The target is the bicarbonate transport ATP-binding protein CmpD from Bacillales, possibly a single domain of it.

Target sequence: MRFERISMMYNSGRRIFENFSLELKAGRITCIMGASGTGKTTLLRLVAGLEQPIVGRIDRNESERIGMVFQEPRLLPHKTALENVLWTTELIATADTTRDAQSMLEEAGLGDALHFYPGQLSGGMRQRVALVRAFAFRPTLLLMDEPFQSLDAAARRSMHDLLLNLWRRDRPTVLLATHDCEEATTLGSRIVLLAGTPARIEFELETVDSACGPKYAASELVQLKQHIDGQTVRHKEETIR

Starting minibinder, 70 residues: PSKLERELVEIIRTDNPALKEENVHDIARLIVKIDAEDPSMRRKIIEFLQILLFNPDPDFSASDFEKLVS

Predicted complex (target, then binder):
Amino acid sequence: MRFERISMMYNSGRRIFENFSLELKAGRITCIMGASGTGKTTLLRLVAGLEQPIVGRIDRNESERIGMVFQEPRLLPHKTALENVLWTTELIATADTTRDAQSMLEEAGLGDALHFYPGQLSGGMRQRVALVRAFAFRPTLLLMDEPFQSLDAAARRSMHDLLLNLWRRDRPTVLLATHDCEEATTLGSRIVLLAGTPARIEFELETVDSACGPKYAASELVQLKQHIDGQTVRHKEETIR
Amino acid sequence: PSKLERELVEIIRTDNPALKEENVHDIARLIVKIDAEDPSMRRKIIEFLQILLFNPDPDFSASDFEKLVS
């Protein structure tokens, strides 16, 4: 998938993108970073087809299936954990995917909770169900908008492990928006830092995937942190002024 | 309303609380009609139900949904 010299504006007239280009490599997790209001969510909406660029184009394979993961789990309250995962397959021909859904939920540590309703689940358990549901759809492209922002550090690390395990099954293309440096370096074999108005790519990293996830050199992690820290200082100065 | 229609209303309402109630019901009925006429459209319907979750527009209509599916 490629963004080719796109321009985009909010309804307020504020420019989000101007002559912006980005390529998403198939079968990789790409993390988009940047301060609030830099266009991360707009980029996800453009990929989803909810908005069209004013100028330029988005090249996508017409056979792609788009899945979503949100910060809020958005589970159906009258359906069990297993039923929440399977509702997408109930709209599809009745080929039995229940085994795969059960296996994914067991891998998520929910083997004893398959038949619990969301009100019987902890917040962390609900988030795991939502993640499993997104992968059970078997998307070719998976969009995530700050999916783990509300979690504490231990829960977030646990969710990162689960995401990578589920992802390895089909290796969908993932676009993940986050402001968390540790999340981006743990999950993304590519990291793109957006800055400015209109948004531009200020910094990017790329590495190879490994069995243990992406691995960046210590110097690359220092450079990423320096760009994030510099962006934070400039953002504060702009807001004050 | 059919079992499928009631489940679709619940999905759409849960994920789009700002959406006008008449539009929730109109979209659900449209999906039931599409599914009955062409069951091969189910993957597209599921895809666009997930995409609808990003849409904050309270005025999003069945006509708007039909354009996305087409």

All structures and binding outcomes here are computed, and none is measured.

## Variant 1: L53M

With L53M, in binder helix 3, computed binding goes up relative to the starting design. Leucine rests against target F70 and makes a backbone hydrogen bond to target R74. Methionine keeps the F70 contact and lies against R74 without that bond, while binder I51 loses touch with target M68. The longer, unbranched side chain probably spans F70 and R74 more easily. This variant becomes the incumbent, the design on which further changes are made.

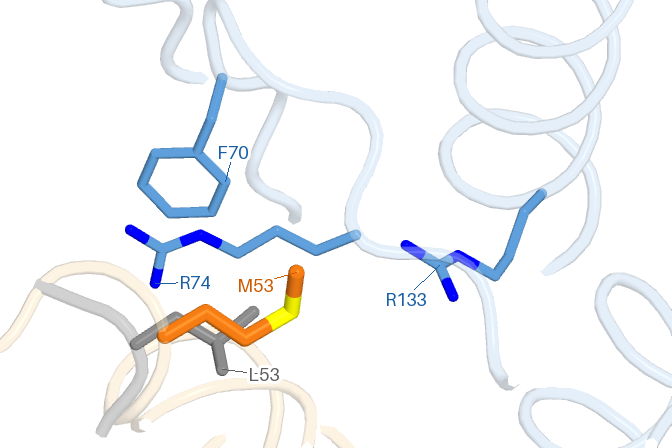
L53M beside target F70, R74 and R133, with the old side chain gray, the new one orange and target residues blue. Here and below, any dashes link polar atoms that lie close in one sampled model; only those that persist from model to model count as bonds in the text.

## Variant 2: T14M + E47Y

Predicted binding is far weaker with T14M + E47Y, and the binder cannot be placed reliably. In the incumbent, T14 in helix 1 touches target L76. Binder E47 in helix 3 forms a salt bridge with target R60, hydrogen bonds to the backbone of target I66, and contacts target R65, I66 and F137. Tyrosine would forfeit the charge pairing, though either change could be responsible. Both are dropped.

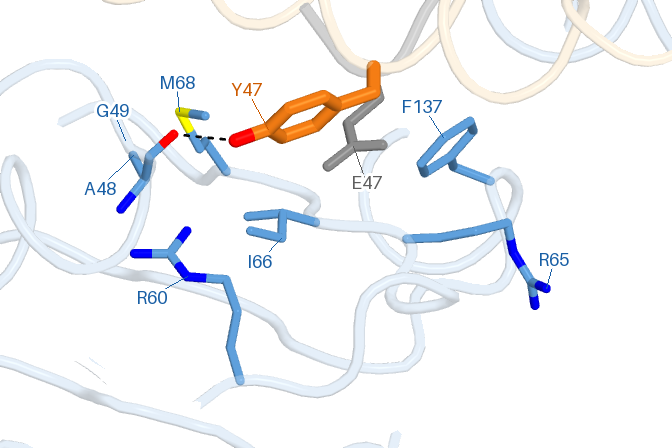
E47Y among target R60, R65, I66 and F137.

## Variant 3: R42E

R42E, in helix 3, is predicted to be harmless but no real help. Arginine touches target L91. Glutamate keeps that contact and hydrogen bonds to the L91 backbone, but brings its negative charge near target E90. Binder R43 also gains a hydrogen bond to the backbone of target F137, and binder I46 reaches E90. The gains and the repulsion may cancel, and the incumbent stays.

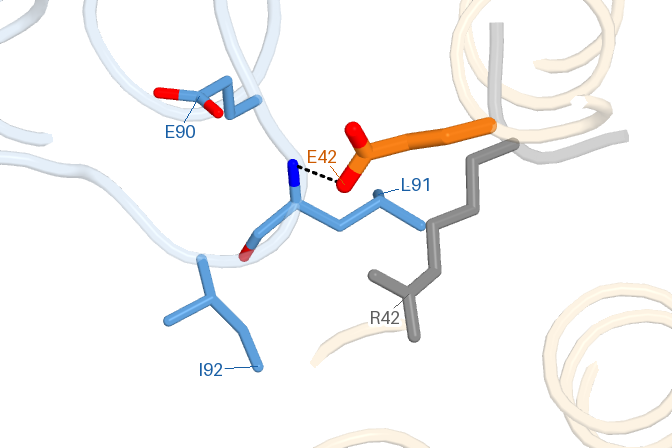
R42E next to target E90, L91 and I92.

## Variant 4: I51Y

Computed binding goes down sharply with I51Y. This helix 3 isoleucine sits against a nonpolar patch formed by target A48, L50 and I66. No dependable bound structure emerges for tyrosine, so its contacts are unknown, but its ring and hydroxyl are plausibly too bulky and polar for the patch. I51 is retained.

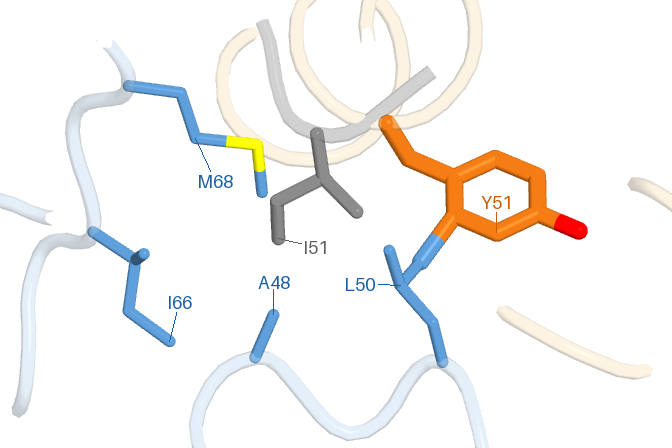
I51Y with target A48, L50, I66 and M68.

## Variant 5: R43K + Q50R

R43K + Q50R gives a much lower predicted affinity, with no trustworthy model of the complex. In the incumbent's helix 3, R43 touches target I92 and the similarly charged target R65, while binder Q50 lies against target F137. Lysine preserves the charge at 43, whereas arginine adds length and charge at 50. That may be hard to accommodate, but the changes are not separated. Neither is kept.

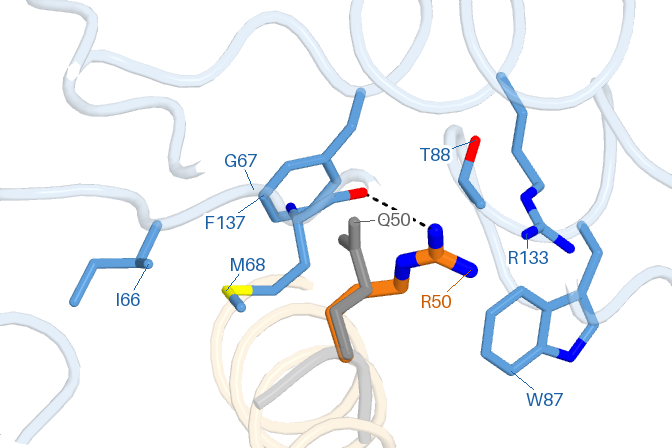
Q50R amid target M68, W87, R133 and F137.

## Variant 6: I46W + M53F

The pair I46W + M53F is predicted to be very harmful. Binder I46 normally nestles among target T88, L91 and F137, and binder M53 covers target F70 and R74. Putting aromatic rings at both sites may crowd helix 3 off the surface, although the binder's position is too uncertain to show this. The incumbent stands.

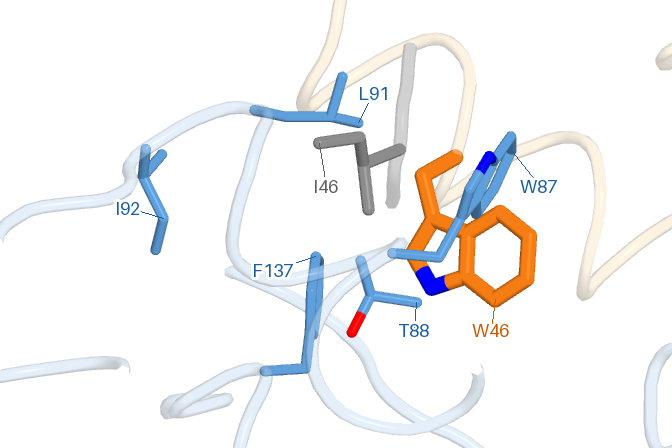
I46W near target W87, T88, L91 and F137.

## Variant 7: R43E + E47R

After the charge swap R43E + E47R, predicted binding is far weaker and no convincing complex is found. Glutamate at binder position 43 could in principle relieve the repulsion from target R65. Arginine at 47, however, would replace a salt-bridge partner of target R60 with a positive charge beside both target arginines. That cost may dominate, but the pair cannot establish it. The swap is discarded.

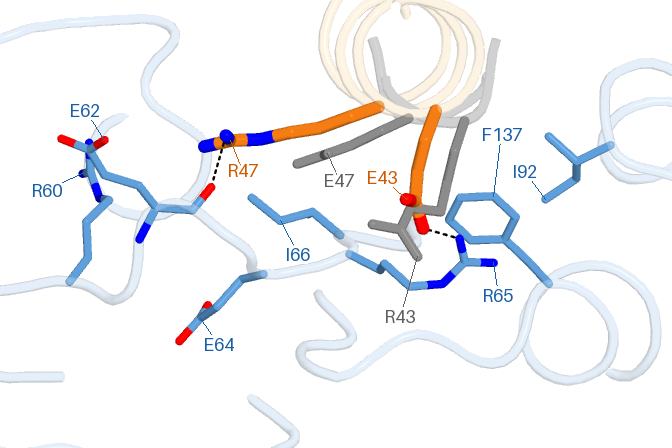
R43E + E47R with target R60, E64, R65, I66 and F137.

## Variant 8: I11M

Predicted affinity is lower with I11M, in helix 1. Both side chains touch target L76 and W87, and binder I51 even regains contact with target M68, so the contacts do not explain the decline. The stiffer, branched isoleucine may simply fit better, and it stays.

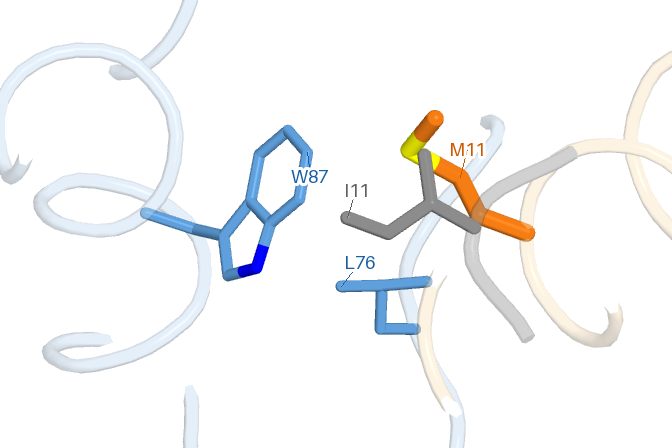
I11M beside target L76 and W87.

## Variant 9: F54A

F54A makes computed binding go down. At the end of helix 3, phenylalanine reaches target L44, R45, L50, M68, F70 and D145, of which alanine retains only F70. Binder R43 now touches target F137 and binder N55 touches target L50, but these gains apparently cannot offset vacating a largely hydrophobic pocket. The incumbent is unchanged.

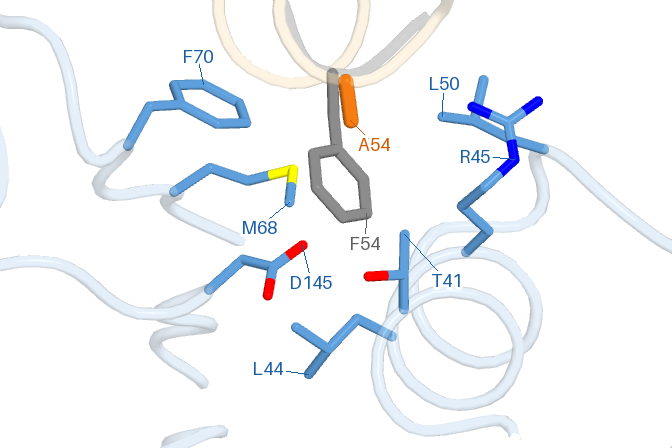
F54A among target L44, R45, L50, M68, F70 and D145.

## Variant 10: N16W + M53Y

With N16W + M53Y, predicted affinity is much lower and the binding arrangement is unresolved. Binder N16 lies in a loop with no persistent target contact, while binder M53 meets target F70 and R74. As in variant 6, a rigid ring may fit poorly at 53, but a second change again prevents assigning blame. Neither change carries forward.

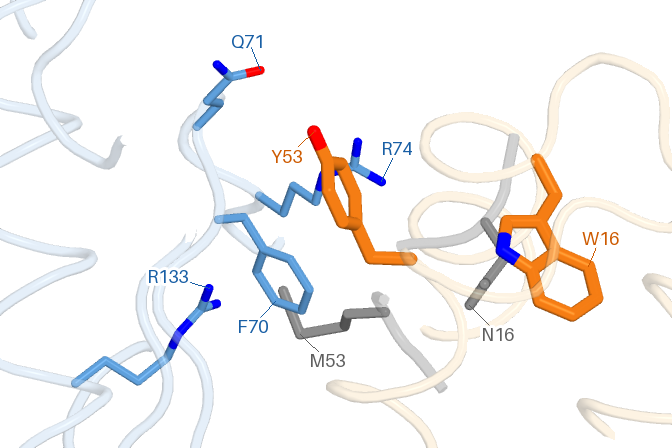
N16W + M53Y with target F70, Q71, R74 and R133.

## Variant 11: I46M + L49F

Computed binding goes down steeply for I46M + L49F, leaving no reliable structure to inspect. In the incumbent, I46 contacts target T88, L91 and F137, and binder L49, a helical turn away, leans on target W87. Both replacements remain hydrophobic, which suggests that shape matters here as well as nonpolar character. The pair is set aside.

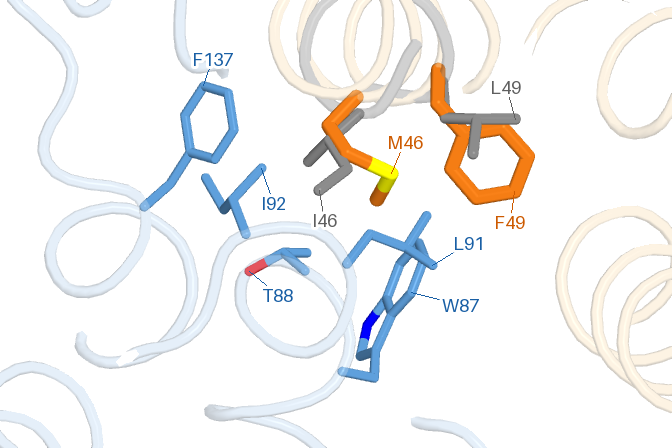
I46M + L49F near target W87, T88, L91 and F137.

## Variant 12: E10H

E10H, in helix 1, is predicted to be harmful. Glutamate lies against target H78, whereas histidine makes no lasting contact with the target. Losing this peripheral interaction is a plausible cause, and the incumbent keeps E10.

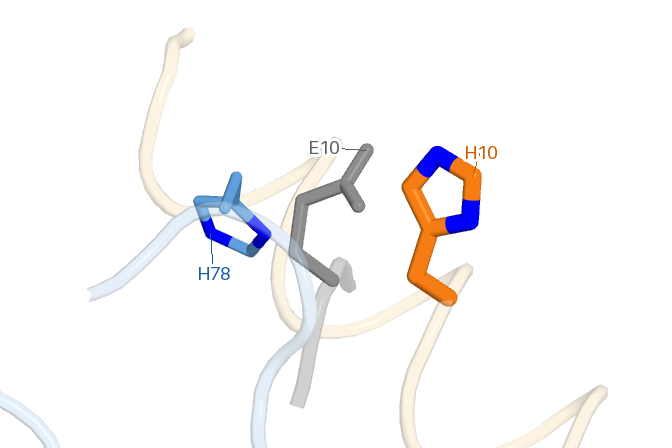
E10H and target H78.

## Variant 13: E47Y + M53D

E47Y + M53D leaves predicted binding far weaker, without a credible placement of the binder. Tyrosine again removes the charge that pairs with target R60. Aspartate puts a short, charged group where methionine offers a nonpolar surface to target F70 and R74. Either loss could matter, and any attraction to R74 seems insufficient to compensate. Both changes are rejected.

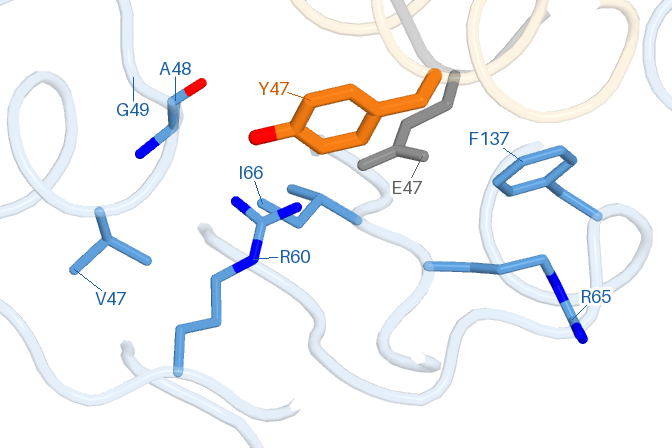
E47Y, overlaid on the earlier design's pose, with target R60, R65, I66 and F137.

## Variant 14: D15M

D15M, in helix 1, makes predicted binding far stronger. Aspartate engages target R74 only through a backbone hydrogen bond. Methionine preserves that bond and adds side-chain contact with target R74 and W87. Around it, binder T14 gains target R74 and L75, and binder P17 also meets R74. A flexible nonpolar chain likely suits the tryptophan ring and the arginine's hydrocarbon stem, outweighing a lost contact between binder I51 and target I66. The incumbent now carries D15M + L53M.

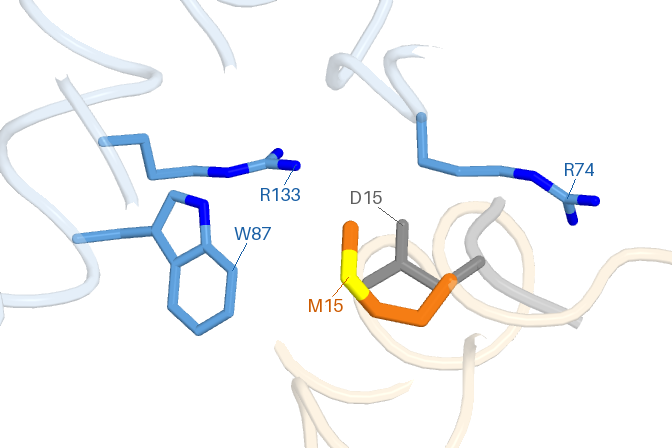
D15M beside target R74, W87 and R133.

## Variant 15: I46H

Predicted affinity is lower for I46H. Histidine keeps isoleucine's contacts with target T88 and F137, hydrogen bonds to the T88 backbone, and trades target L91 for T89. Elsewhere, binder E10 touches target H78 and binder E47 bonds to the backbone of target I66. The added hydrogen bonds apparently do not repay placing a polar ring in a mostly hydrophobic site. I46 remains.

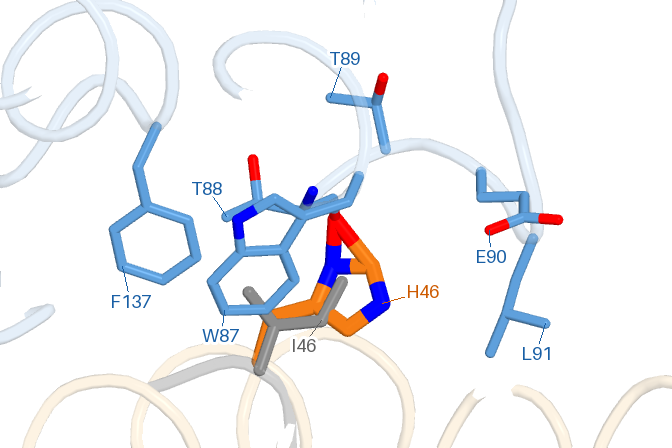
I46H among target T88, T89, L91 and F137.

## Variant 16: R42E + F54L

Computed binding goes up with R42E + F54L. Glutamate keeps the contact with target L91, adds a hydrogen bond to its backbone, and touches target E90. Leucine holds on to target L44 and M68 and the backbone hydrogen bond to target R45, but gives up target F70 and D145. Binder Q50 switches from touching target M68 to bonding with its backbone, and binder I51 shifts from target M68 to I66.

R42E alone is neutral in variant 3, hinting that leucine fills the pocket more comfortably than phenylalanine while retaining bulk that alanine lacks. That comparison uses an earlier incumbent, however, so the credit stays with the pair. Both changes join the incumbent.

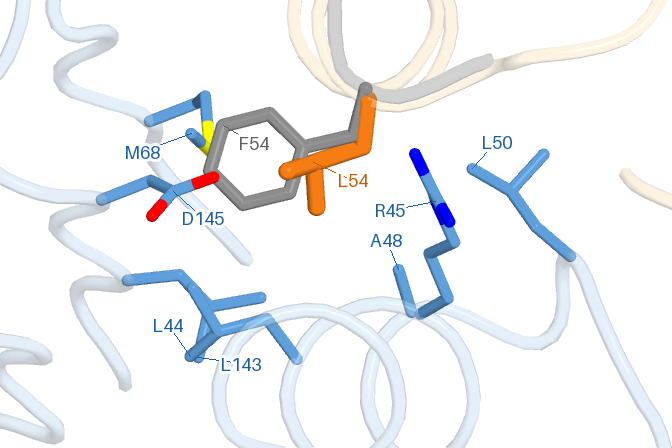
F54L with target L44, R45, M68 and D145.

## Variant 17: P56E

Predicted affinity is essentially unchanged by P56E, in the loop after helix 3. Proline and glutamate both lie against target R45, and no salt bridge appears despite the opposite charges. The position seems tolerant of this exchange, but the incumbent keeps proline.

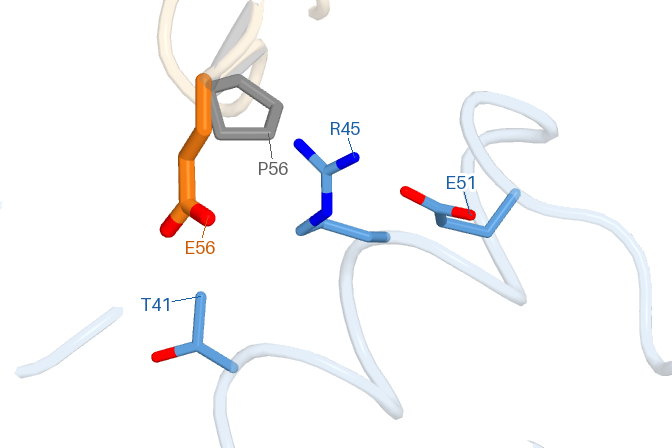
P56E near target T41, R45 and E51.

## Variant 18: E42I + M53W

E42I + M53W is predicted to be very harmful. Isoleucine still touches target L91 but loses the hydrogen bond to its backbone and the contact with target E90. Tryptophan keeps target F70 and R74 but loses target M68. Binder M15 gains F70 and binder I51 gains M68, yet M15 no longer rests on R74, binder T14 leaves target L75, and binder N55 leaves target L50. The large ring may disturb the cluster around R74, though the change at 42 could also contribute. The incumbent holds.

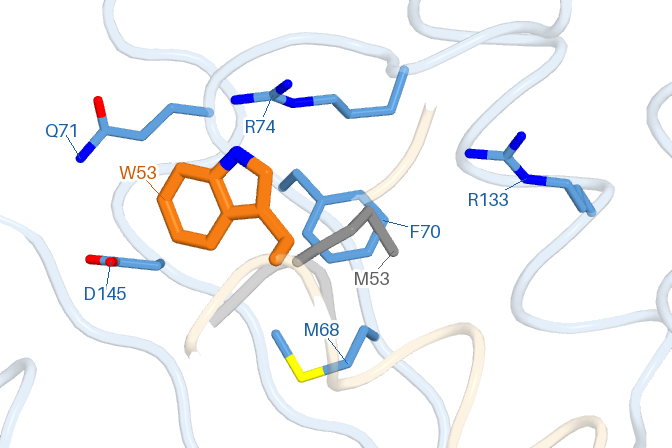
M53W among target M68, F70, R74 and R133.

## Final design

The best design overall is variant 16, carrying D15M + R42E + L53M + F54L. Its predicted binding is far stronger than that of the start, and its interface is modelled with confidence.

Final sequence: PSKLERELVEIIRTMNPALKEENVHDIARLIVKIDAEDPSMERKIIEFLQILMLNPDPDFSASDFEKLVS

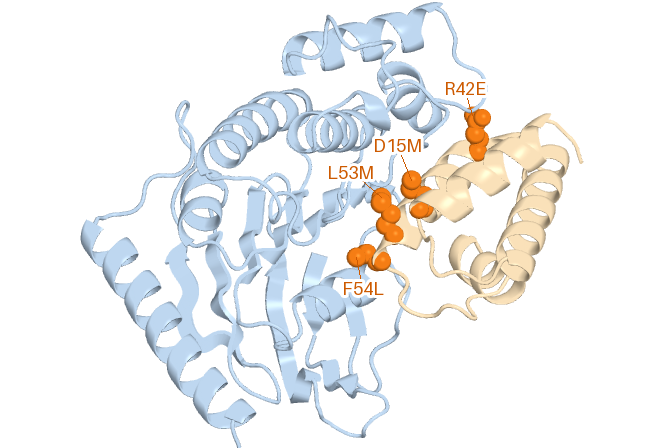
The whole final complex, with the target pale blue, the binder pale orange and side chains that differ from the start as orange spheres.

## What the target wants from a binder

The predictions favor a largely aliphatic face on binder helix 3. Isoleucine suits position 46, against target W87, T88 and F137, and position 51, against target A48, L50 and I66. Binder L49 meets target W87, binder M53 spans target M68, F70 and R74, and position 54 calls for a substantial hydrophobic side chain, such as leucine, against target L44 and M68. Helix 1 extends this face with I11 and M15 around target W87. Methionine at 15, which also covers target R74, gives the largest predicted gain from a single change.

The favored design also has polar side chains that hydrogen bond to the target backbone: binder E42 to target L91, binder E47 to target I66, and binder Q50 to target M68. An acid at 47 appears to suit the nearby target arginines, although it is only ever replaced alongside another change. At binder position 10, glutamate is preferred to histidine.

The predictions disfavor tyrosine at binder position 51, histidine at 46, methionine at 11 and alanine at 54. Aromatic rings at 46, 47, 49 or 53, arginine at 47 or 50, and aspartate at 53 also look risky, with the caution that this evidence comes entirely from paired changes.